# Varying a minibinder against a bacterial response regulatory domain-containing protein

Target sequence: MMAEPCAIPEKSVTEGSNNGSALQGVRVLVAEDEFAIAMFLVEYLQLKGAQGVGPAGNLQALGQLLDEHPVDVALLDINLGGEQVYPLADRLLAAGVPCLLTSGYDDNVPARFAQVPRCAKPYRIEALARQLAGLVGSGDPHPALA

Starting minibinder: NEEEEFARKFLKKIEENPKKGKRFFRMILKRIKSEEELEEFKAKLRQILPDPMMRVIEKYLDKEWKELNQ

The structures and binding effects described here, however plausible, were computed and not measured.

## Binder helix 2 and target Phe40

The first mutant, Phe25Trp, was a far poorer predicted binder than the starting design. Binder Phe25, on helix 2, had only grazed target Phe40, and the tryptophan found no steady partner. Elsewhere, binder Phe41 lost touch with target Ile37 and Phe40, so the larger ring may have disturbed how the helices sat together.

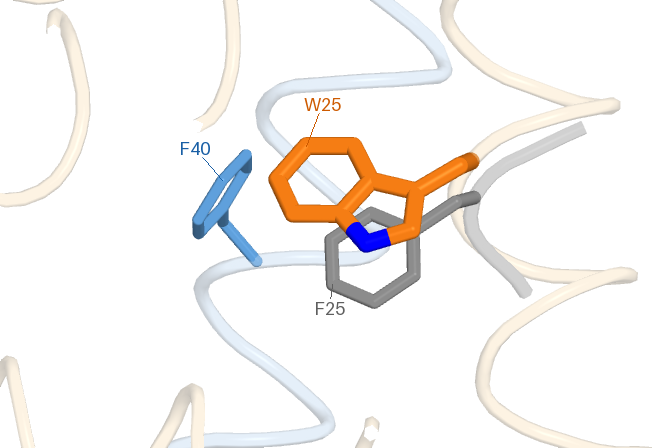
Phe25Trp beside target Phe40, with the old side chain in gray, the new one in orange and the target in blue. The close-ups each come from a single predicted structure, whose polar contacts are dashed; the text counts only contacts that most of the models share.

Next door, Phe24His made the modelled interaction much weaker. The phenylalanine had rested against target Met39 and Phe40, whereas histidine merely brushed Met39 and Glu43. Binder Ile28 also came away from target Phe40. A smaller, more polar ring was probably a poor cover for this greasy patch.

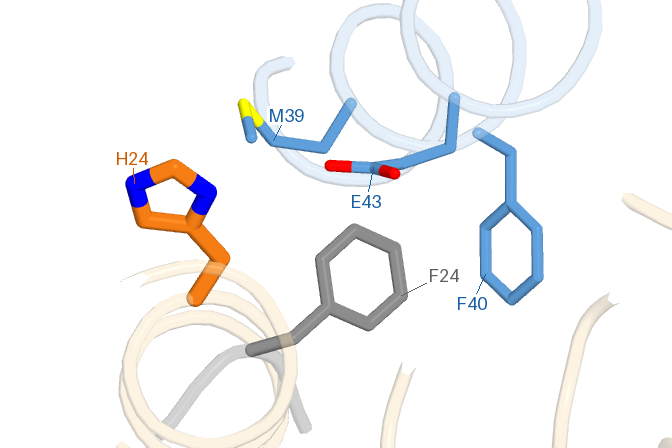
Phe24His with target Met39, Phe40 and Glu43.

## Binder helices 2 and 3 across the target face

On helix 3, Leu45Lys gave a far poorer predicted binder. Leucine had lain against target Ile37 and Phe40; with lysine, the binder could not be placed reliably, so there were no new contacts to read. The likely problem was the cost of burying a charge between hydrophobic side chains.

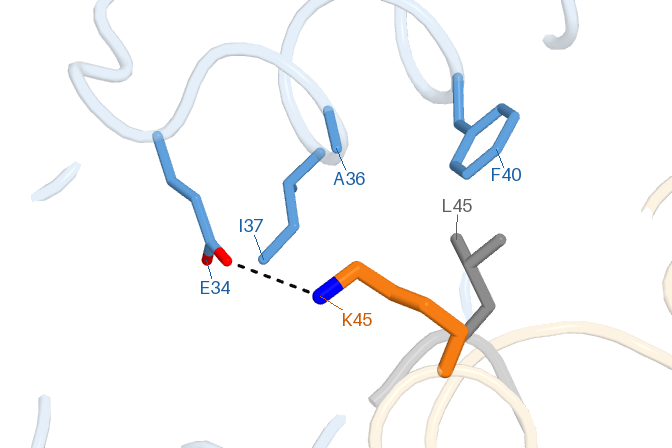
Leu45Lys with target Glu34, Ala36, Ile37 and Phe40.

With Gln47Glu, the modelled interaction got stronger, and this mutant replaced the starting design as the running best. Glutamine and glutamate both touched target Pro122 and made a backbone hydrogen bond to target Arg124, so the contacts did not explain the gain. A negative charge near that arginine may have helped, although no salt bridge appeared.

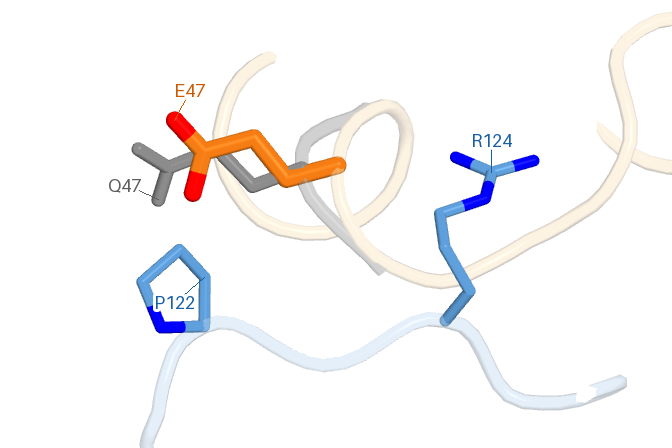
Gln47Glu beside target Pro122 and Arg124.

Phe24Tyr, made on that new background, was a much poorer predicted binder. Only a hydroxyl had been added, yet the ring left target Met39 and Phe40 for Phe35, and binder Met27 lost its hold on target Phe35 and Met39. Together with the histidine result, this suggested that the site preferred a ring without polar atoms.

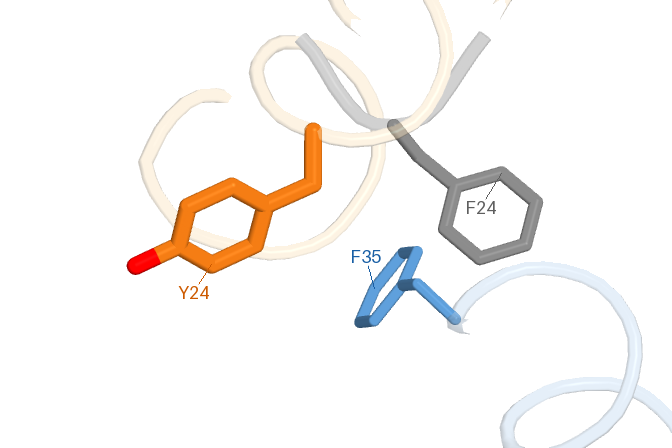
Phe24Tyr near target Phe35, with the old binder superimposed on the new pose.

Phe25Pro weakened the modelled interaction greatly. In the running best, binder Phe25 leaned on target Phe40. Proline made no lasting contact, and binder Ile28 lost that same target ring. Proline tends to disrupt helices, but since tryptophan had also fared badly, the fit of the phenylalanine itself probably mattered.

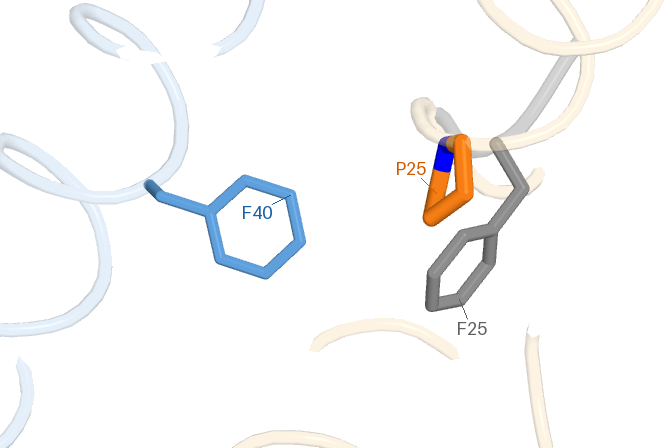
Phe25Pro beside target Phe40.

Back on helix 3, Phe41Leu gave a better predicted binder and was carried forward alongside Glu47. Binder Phe41 had touched target Ala36 and Phe40, while leucine kept only Ala36. Touching less of the target was therefore no handicap here. Perhaps the smaller side chain, still hydrophobic, let its neighbours settle more comfortably.

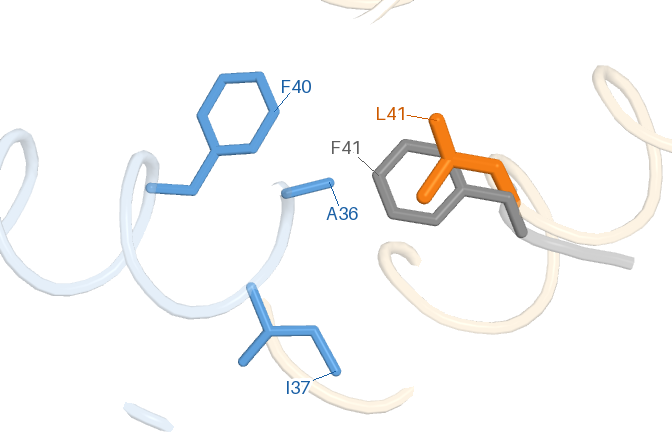
Phe41Leu with target Ala36, Ile37 and Phe40.

## From the end of binder helix 3 into helix 4

Ile48Tyr left the modelled interaction about as strong as before and was not kept. Isoleucine had sat against target Ile37, Tyr123 and Ile125. Tyrosine traded the packing against Ile125 for Pro122, while the hydrogen bond between its backbone and that of Ile125 survived. That link and the retained Ile37 contact may explain the tolerance.

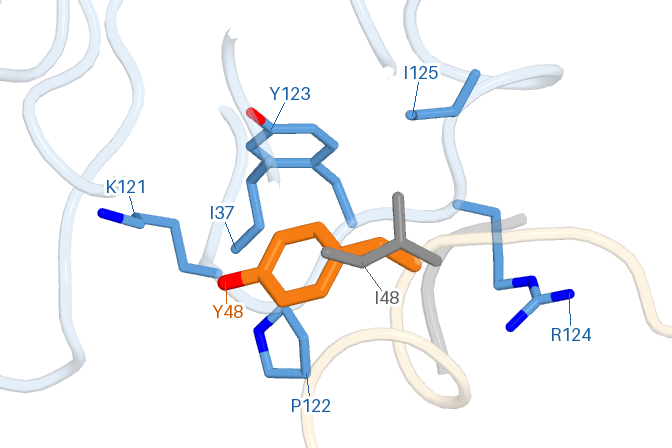
Ile48Tyr with target Ile37 and the stretch from Lys121 to Ile125.

On helix 4, Ile57Met produced a far poorer predicted binder. Either side chain reached target Phe40, but with methionine, binder Leu49 lost that ring, and binder Lys44 and Pro50 drew away from target Ile37 and Glu126, respectively. The compact, branched isoleucine may have braced the region in a way that flexible methionine could not.

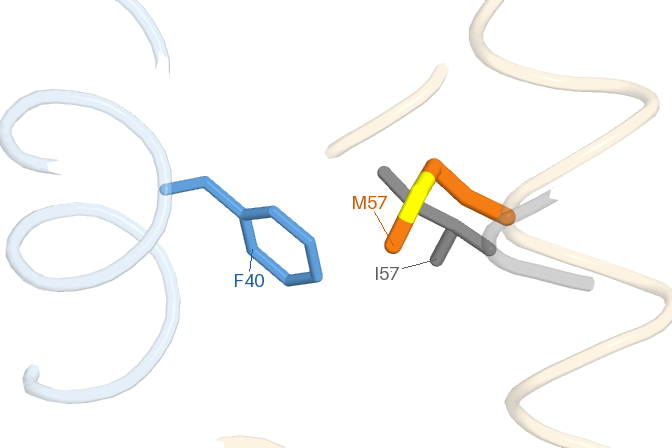
Ile57Met beside target Phe40.

In the loop between these helices, Leu49Trp was neither a better nor a poorer predicted binder, so the running best stood. Leucine had contacted target Phe40 and Ile125, with a backbone hydrogen bond to Arg124. Tryptophan kept the packing and reached target Tyr44 but gave up the hydrogen bond, and these changes may have cancelled out.

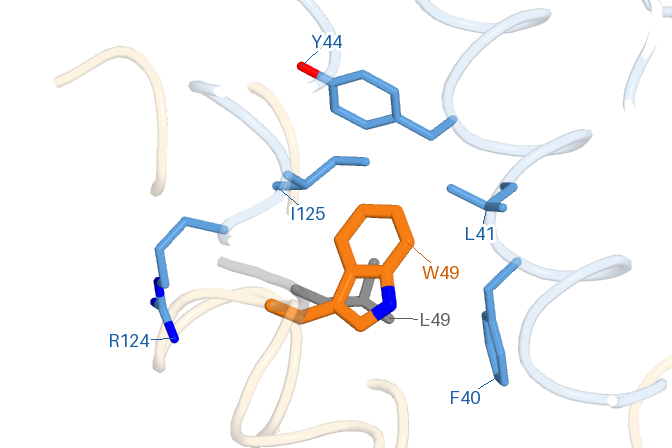
Leu49Trp among target Phe40, Leu41, Tyr44, Arg124 and Ile125.

At the same position, Leu49Asp made the modelled interaction much weaker. Aspartate stayed against target Ile125 but lost Phe40, and the backbone hydrogen bonds to target Arg124 vanished both here and at binder Arg46. A short, charged side chain seemed ill suited to such nonpolar surroundings.

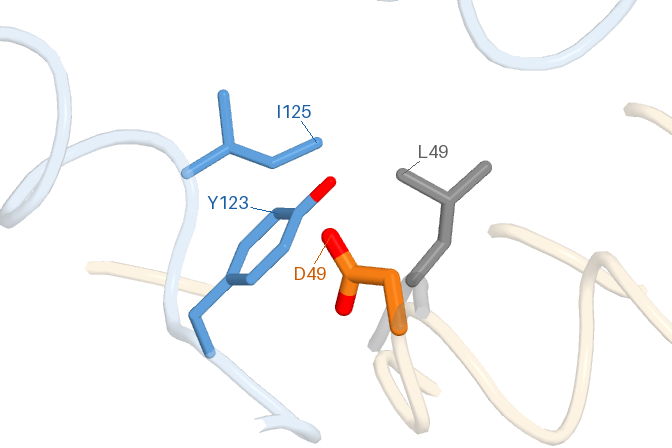
Leu49Asp near target Tyr123 and Ile125, with the old binder overlaid on the new pose.

Ile48Leu was a comparable predicted binder to the running best and was set aside. Leucine preserved the isoleucine's contacts, including the backbone bond to target Ile125, and also reached target Leu41. The site apparently accepted sizeable hydrophobic side chains of different shapes.

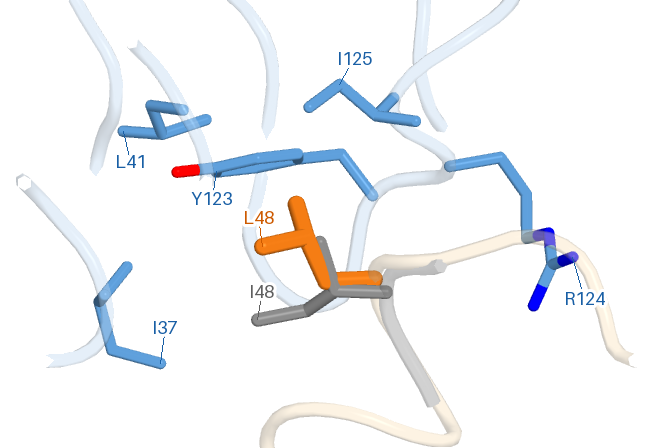
Ile48Leu among target Ile37, Leu41, Tyr123, Arg124 and Ile125.

With Ile57Phe, the modelled interaction got weaker, though less so than with methionine. The new ring met target Phe40 as isoleucine had, and the contacts offered no explanation. Both replacements were hydrophobic, which hinted that shape also counted here.

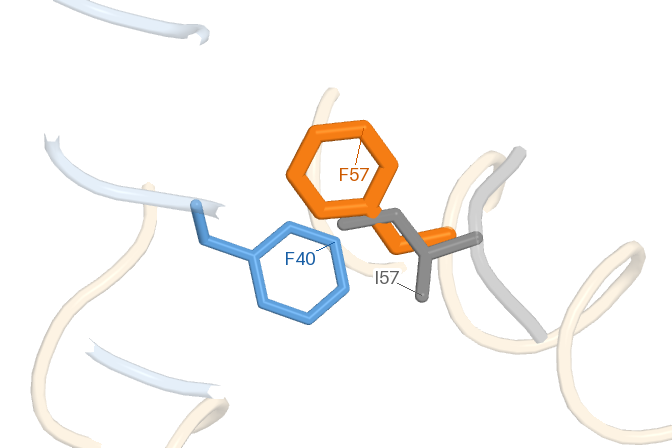
Ile57Phe beside target Phe40.

## Binder helix 2 and target Phe35

Ile28Tyr was a far poorer predicted binder. Isoleucine had spanned target Phe35, Ala36 and Phe40; tyrosine gained a hydrogen bond to target Glu34 but let go of Phe40. Binder Phe24 lost that ring too, and binder Met27 lost target Phe35. The new polar contact presumably could not repay the disturbed packing.

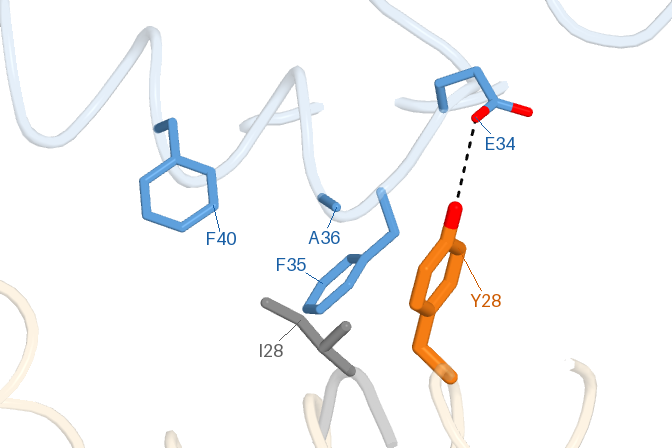
Ile28Tyr with target Glu34, Phe35, Ala36 and Phe40.

## Around target Arg124 and Ile125

The double mutant Glu47Gln/Leu49Tyr strengthened the modelled interaction and became the running best. The restored glutamine kept the backbone hydrogen bond to target Arg124 and touched Pro122, which glutamate by then no longer did. Tyrosine retained leucine's contacts with target Phe40, Arg124 and Ile125, reached Tyr44, and hydrogen-bonded to the backbone of target Phe40 and Leu41. A ring tipped with a hydroxyl plausibly suited that mixed surface, but neither mutation was tried alone on this background, so the credit belonged to the pair.

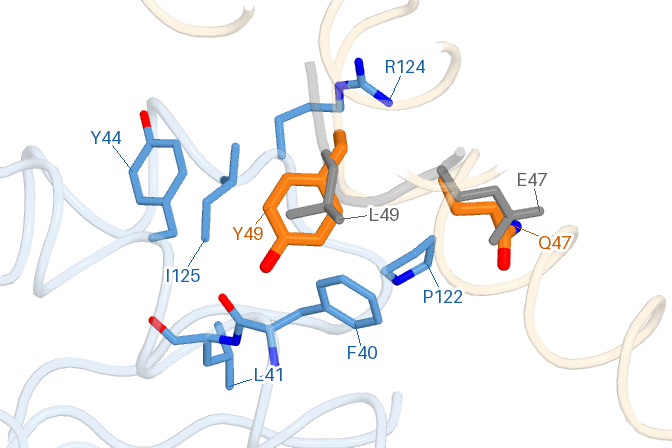
Glu47Gln/Leu49Tyr with target Phe40, Leu41, Tyr44, Pro122, Arg124 and Ile125.

Glu3Lys/Ile48Val gave a much poorer predicted binder and was dropped. On helix 1, binder Glu3 had sat near the like charge of target Glu126, yet lysine made only glancing contact there. Valine kept target Tyr123 and Ile125, including the backbone bond, but fell short of Ile37. Binder Lys9 also lost its hydrogen bond to the backbone of target Leu47. Either mutation, or both, could have been responsible.

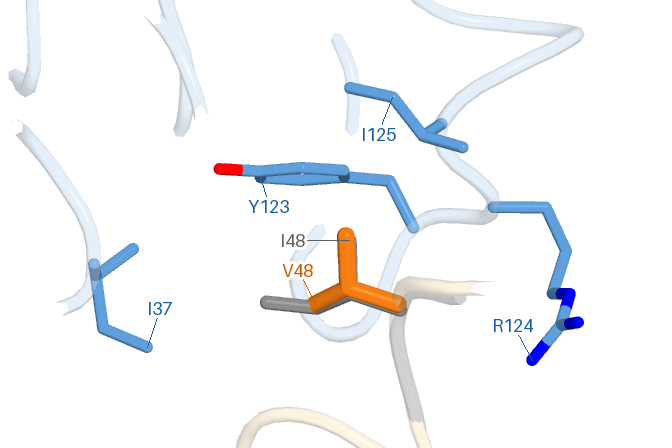
Ile48Val with target Ile37, Tyr123, Arg124 and Ile125.

## The whole interface

The best design overall differed from the start by Phe41Leu/Leu49Tyr and was a far better predicted binder, with a confidently modelled interface.

Its sequence: NEEEEFARKFLKKIEENPKKGKRFFRMILKRIKSEEELEELKAKLRQIYPDPMMRVIEKYLDKEWKELNQ

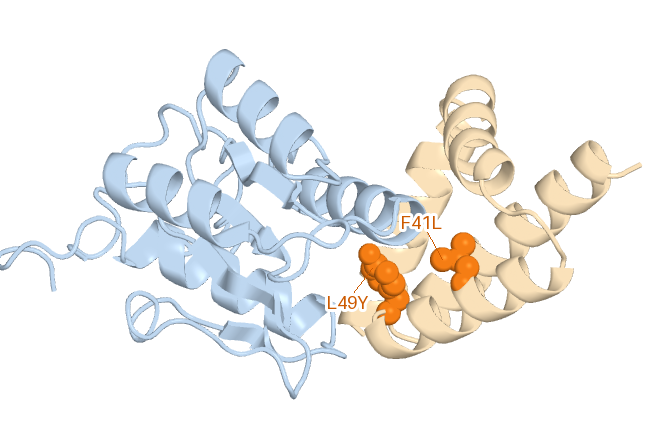
The final complex, with the target in pale blue, the binder in pale orange and the side chains that differ from the start as orange spheres.

So what did this target want? Above all, the predictions favored a closely fitted hydrophobic cover over target Phe40 and its neighbours. On the binder, that meant phenylalanine at 24 and 25, isoleucine at 28 and 57, leucine at 45, and leucine in preference to phenylalanine at 41.

Along target Pro122 to Ile125, they favored backbone hydrogen bonds supported by substantial side chains. Binder position 48 accepted isoleucine, leucine or tyrosine, and position 49 suited a large uncharged residue, with tyrosine in the best design. Position 47 could stay polar: glutamate helped alongside Leu49, while glutamine accompanied Tyr49.

The predictions argued against lysine at binder position 45, aspartate at 49, polar rings at 24 or 28, tryptophan or proline at 25, and methionine or phenylalanine at 57. Loosened packing around target Phe40 was a recurring feature of the poorest predicted binders.